Redesigning a minibinder against a DUF523 protein

The target was a bacterial DUF523 domain-containing protein, possibly just one domain of it. The site combined a stretch near its N terminus, a helix, and a hydrophobic strand flanked by charged loops.

The target sequence was: MSPGAWPRPRVVVSACLGFAAVRYSGELIPDKVVAALKEHVDFVPVCPEVEIGLGVPRPVVRLVRGEEGPRMVQPKTGEDLTERMRAFSQRFLQGLGEVEGFLLKNRSPSCALKDAKRYAHAEGGGVVGKGPGLFAQAVEEVQTVGK

The 94-residue minibinder began as: MKTKEEKIFEQVLNELEKLMSAKKPKIATLPYETLEDQTYAVLMAFRLMKLNREIQRAKKKKNKLKKKFKTYPVLIQILDEGKIEIMAVEKENQ

At first, the binder's second helix supplied most of the interface, touching target residues such as W6, P9, L37 and E100. However believable they seem, the structures and binding effects described here were computed, not measured. Each mutant was made from, and compared with, the best design so far, which I will call the reference.

The first binder swap, E54M, was predicted to be neutral. On the second helix, methionine lay against target P7 just as glutamate had, suggesting that the charge added little. The starting design remained the reference.

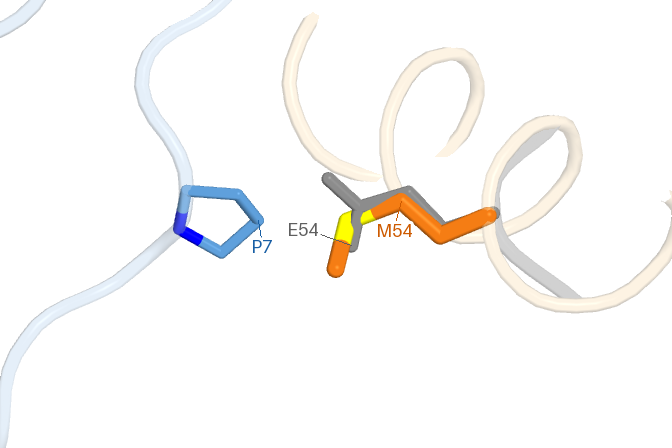
Binder swap E54M beside target P7, with the old side chain in gray, the new one in orange and the target residue in blue. These views use one predicted model apiece and draw its polar contacts as dashes; only those that persist from model to model count as bonds in the text.

With V42T and T71Y together, the modelled interface improved greatly. Threonine, shaped like valine but more polar, kept the helix's contact with target L37 and gave up V33. Position 71, on the binder's second strand, had no steady contact before or after, while binder V89 reached target Q143. These small changes hardly explained the gain. Both swaps entered the reference.

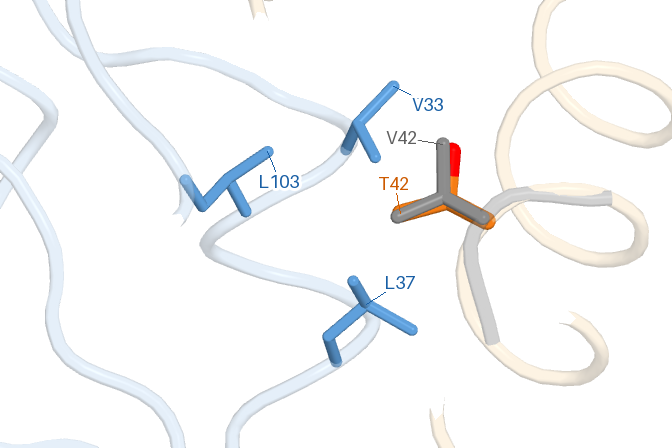
Binder swap V42T with target V33, L37 and L103.

F69E, on its own, ranked better and was carried forward. Neither side chain at this loop position engaged the target steadily, so the benefit was presumably indirect. Elsewhere, binder L48 and E54 picked up target W6 and P7, respectively, and binder M87 left target L113.

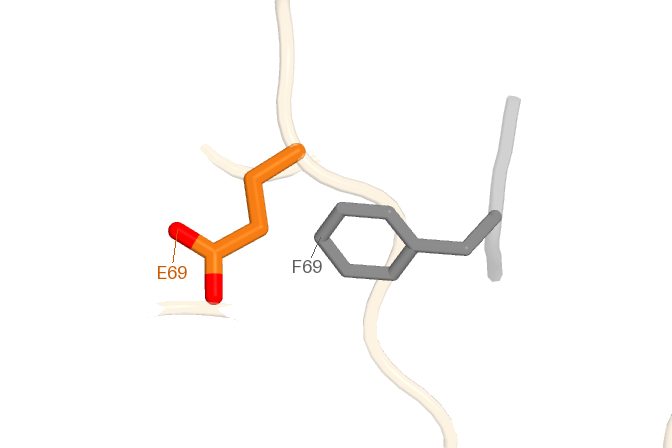
Binder swap F69E, with the old binder laid onto the new pose and no target residue near enough to draw.

The mutant combining I27Q, K50D and Y71M was far inferior by the score. Binder K50 had formed a salt bridge with target E100, and aspartate put a like charge there, probably trading attraction for repulsion. Binder Y71, which by now hydrogen-bonded to the backbone of target V99, lost that bond as methionine. In the binder's loop, glutamine only grazed target K114, where isoleucine had packed. Any of the three could have contributed.

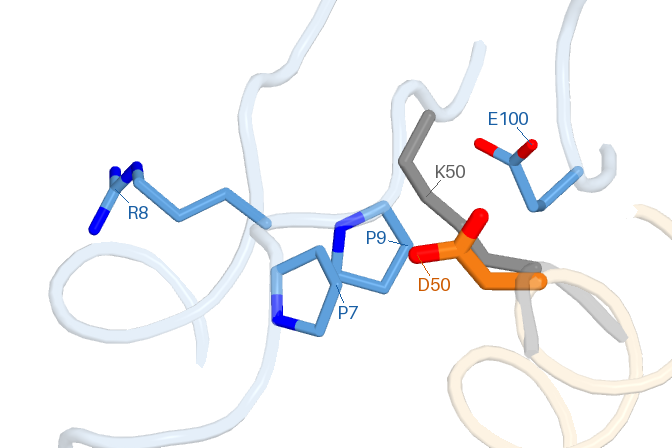
Binder swap K50D with target P7, R8, P9 and E100.

P25Y, F46L and K91N together underperformed in silico. From the helix, binder F46 had reached target P9, V11, G101 and L103. Leucine reached only P9 and V11, and may have underfilled this hydrophobic patch. The new loop tyrosine met target E140, and binder position 91 moved from target Q143 to T144, but the reference stood.

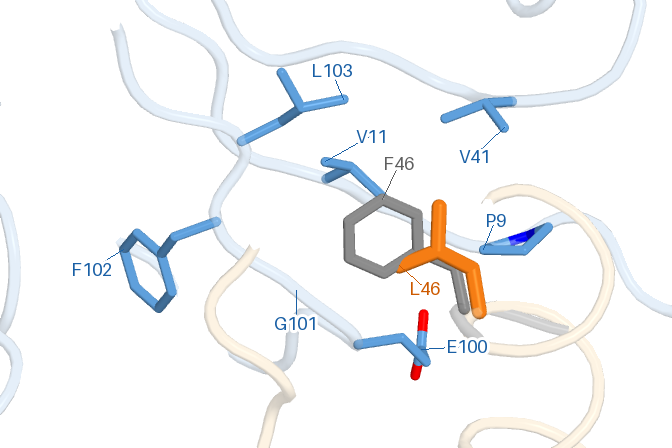
Binder swap F46L with target residues including P9, V11, G101 and L103.

F46L came up again, with Y71D and Q77A, and the mutant ranked worse. Leucine again missed target G101 and L103. Aspartate gave up the bond to target V99 and sat near the like-charged E98. On the same binder strand, alanine lost glutamine's hydrogen bond to the backbone of target L113, so each swap had a plausible cost.

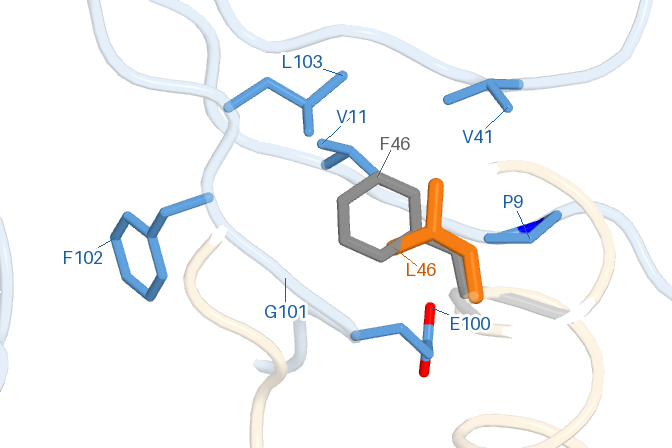
Binder swap F46L among target residues including P9, V11, E100 and L103.

The pair F46A and Y72D was predicted to be deleterious. Alanine retained only target P9 from the patch that the ring had covered. Binder Y72 had merely brushed target E100, and aspartate made no steady contact, so the missing phenylalanine seemed the likelier cause.

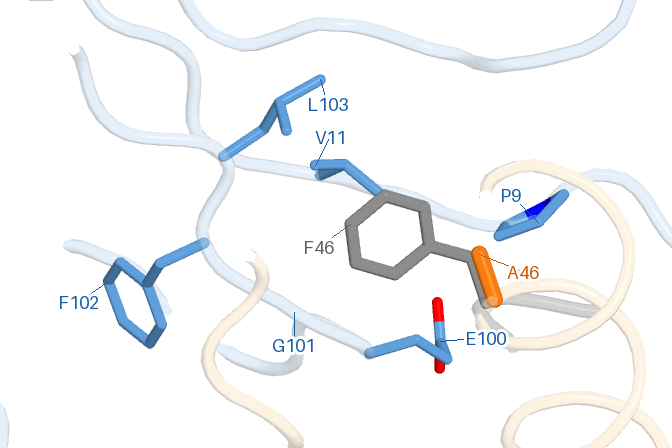
Binder swap F46A with target P9, V11 and E100 through L103.

With R47M, E54K and R57Y, all on the second helix, the modelled interface deteriorated. Methionine preserved arginine's packing against target W6 and P9, but lysine scarcely reached target P7, and tyrosine lost the salt bridge to target E98. Binder F9, M44 and L48 also came away from target W6. Both charge pairing and packing may have suffered.

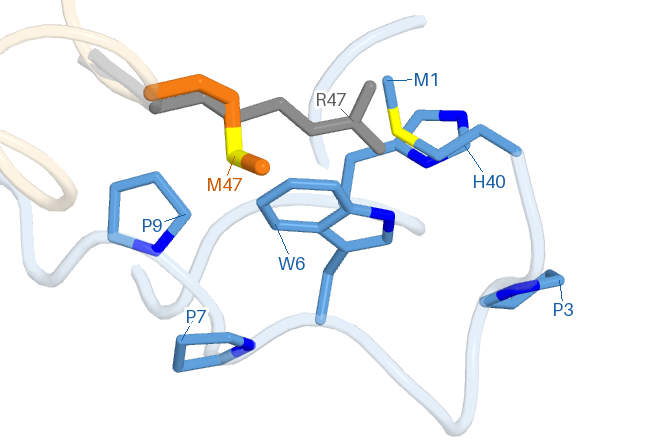
Binder swap R47M with target residues including W6 and P9.

The mutant carrying I27F, Y72I and L75E ranked far worse. Phenylalanine added target L113 to the loop's contact with K114, and isoleucine found target Q143. Glutamate kept leucine's target neighbours, F102, L113 and V139, but all are hydrophobic, and placing a charge among them was probably costly. Binder Q77 also lost its hydrogen bond to target L113.

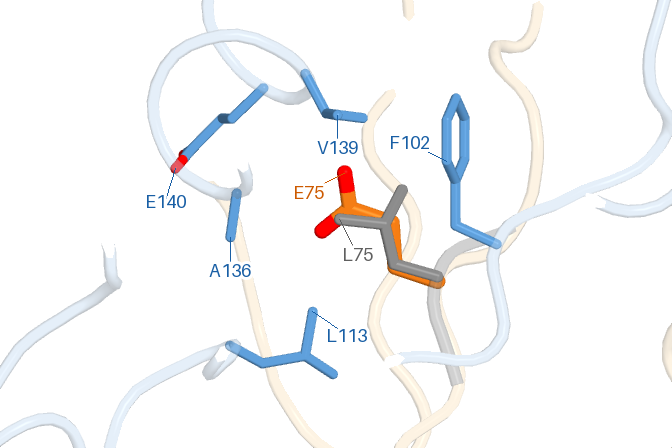
Binder swap L75E with target residues including F102, L113 and V139.

E17I, P73L and E85D were jointly predicted to be beneficial, and all three joined the reference. On the second strand, proline had only skimmed the target, whereas leucine settled against its V99, E100 and V145. Nearby, binder Y71 gained a hydrogen bond to the backbone of target V145. Binder position 17 stayed off the interface, and the shorter acid at 85 kept its salt bridge to target K114. Leucine's packing was an appealing explanation, though it was never tested alone.

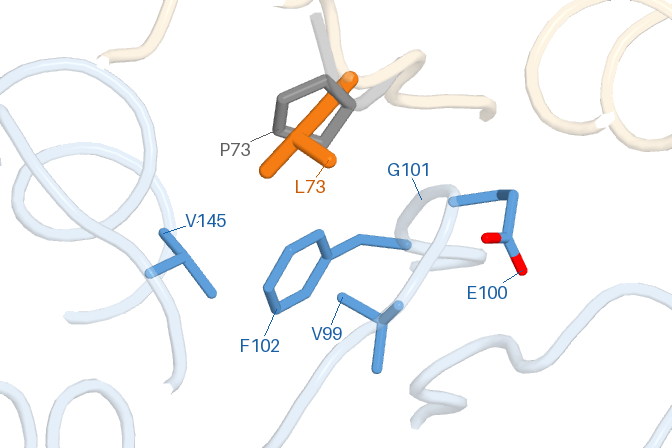
Binder swap P73L with target V99 through F102 and V145.

Against this new reference, the combination of F46R, R57K and I78V was inferior by the score. Arginine hydrogen-bonded to the backbone of target F102, and lysine maintained the salt bridge to target E98. However, binder positions 46 and 78 both lost target L103, suggesting that a new polar bond could not repay the lost hydrophobic packing.

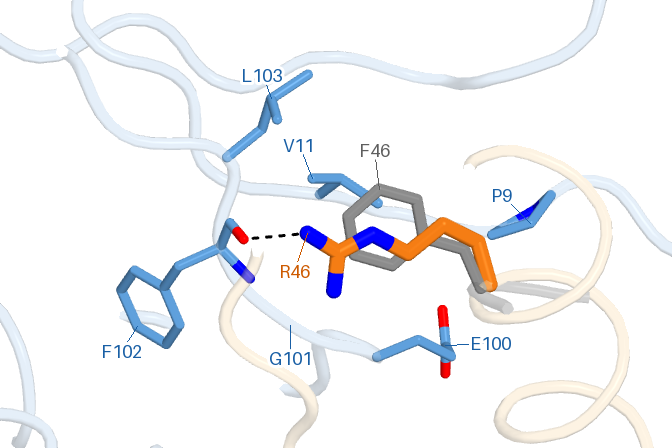
Binder swap F46R with target residues including P9, V11, F102 and L103.

I27T, E54A and I78E together ranked about level with the reference, which was retained. Threonine kept target K114 but not L113, and alanine let go of target P7. Glutamate held target V33, lost L103 and approached the like-charged D31. The contacts did not explain why so much was tolerated.

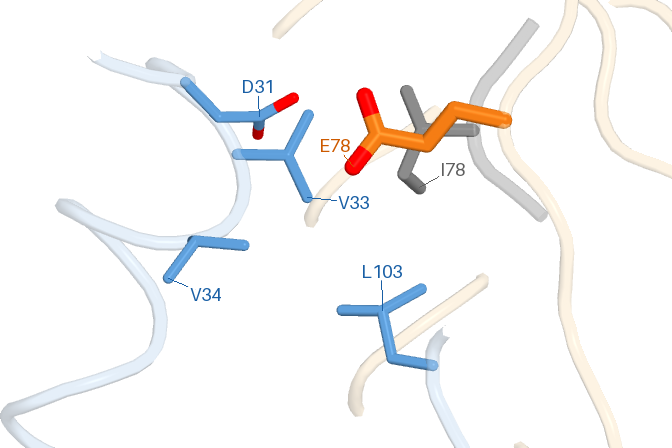
Binder swap I78E with target D31, V33, V34 and L103.

F46D with I78H underperformed severely in silico. The binder could not be placed reliably, so its new contacts were unknown. Both original side chains had touched target L103, and a short, charged aspartate would be expected to suit the ring's hydrophobic surroundings poorly.

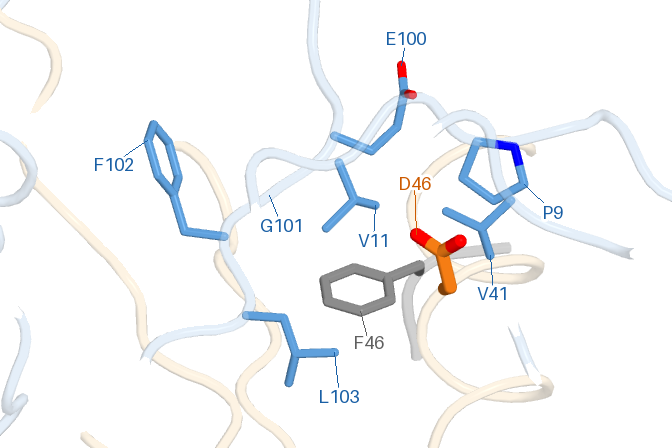
Binder swap F46D, with the mutant laid onto the earlier pose near target residues including P9, V11 and L103.

When T39V was paired with I76Q, the modelled interface deteriorated sharply. On the helix, valine touched target V33 and A36 in place of L37. Binder I76 had rested on target L103 while its backbone hydrogen-bonded to those of target F102 and L104. Glutamine kept none of this, perhaps because a hydrophobic, beta-branched side chain had helped to hold the two strands together.

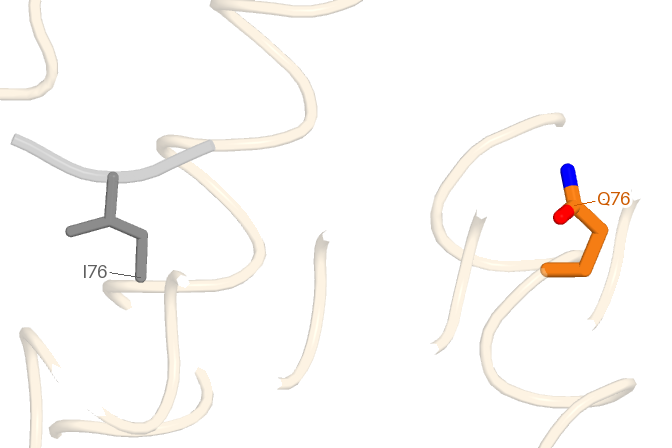
Binder swap I76Q, with the old binder laid onto the new pose and no target residue within drawing range.

F46Y, V74M and D80W were together predicted to be strongly deleterious. The pose shifted, and tyrosine lacked phenylalanine's contacts with target F102 and L103. Methionine lost valine's backbone pairing with target E100 and F102, while tryptophan had no steady partner where aspartate had grazed target R107. Disrupted strand pairing may have mattered, but its effect could not be separated from that of the added hydroxyl or the bulky tryptophan.

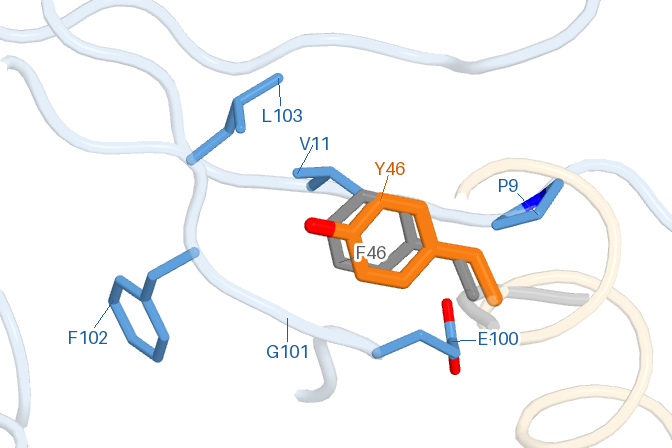
Binder swap F46Y with target P9, V11 and E100 through L103.

The best design overall therefore carried E17I, V42T, F69E, T71Y, P73L and E85D. It ranked far better than the start, and its interface was predicted with confidence.

Its sequence was: MKTKEEKIFEQVLNELIKLMSAKKPKIATLPYETLEDQTYATLMAFRLMKLNREIQRAKKKKNKLKKKEKYYLVLIQILDEGKIDIMAVEKENQ

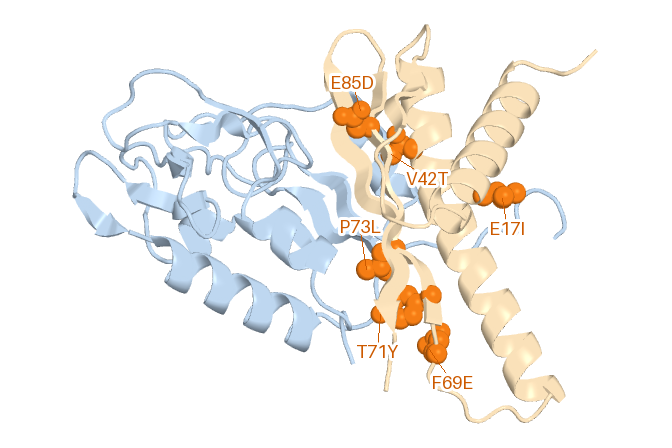
The final complex, with the target in pale blue, the binder in pale orange and side chains that differ from the start as orange spheres.

So what did this target want from a binder? The predictions favored a helix and a strand working together. On the helix, they favored phenylalanine at 46, against target P9, V11 and G101 through L103. Every mutant replacing it ranked worse, although each carried other swaps too. Positive side chains at binder 50, 53 and 57 complemented target E100 and E98, while binder 27, 54 and 78 tolerated some change.

On the strand, the favored design had beta-branched V74 and I76 paired with the target backbone from E100 to L104, leucines at 73 and 75 for packing, and Y71 and Q77 for hydrogen bonds. An acid at binder 85 met target K114. The predictions argued against shrinking the side chain at binder 46, placing charge at 46 or 75, facing target E100 with another acid, and disturbing the strand pairing.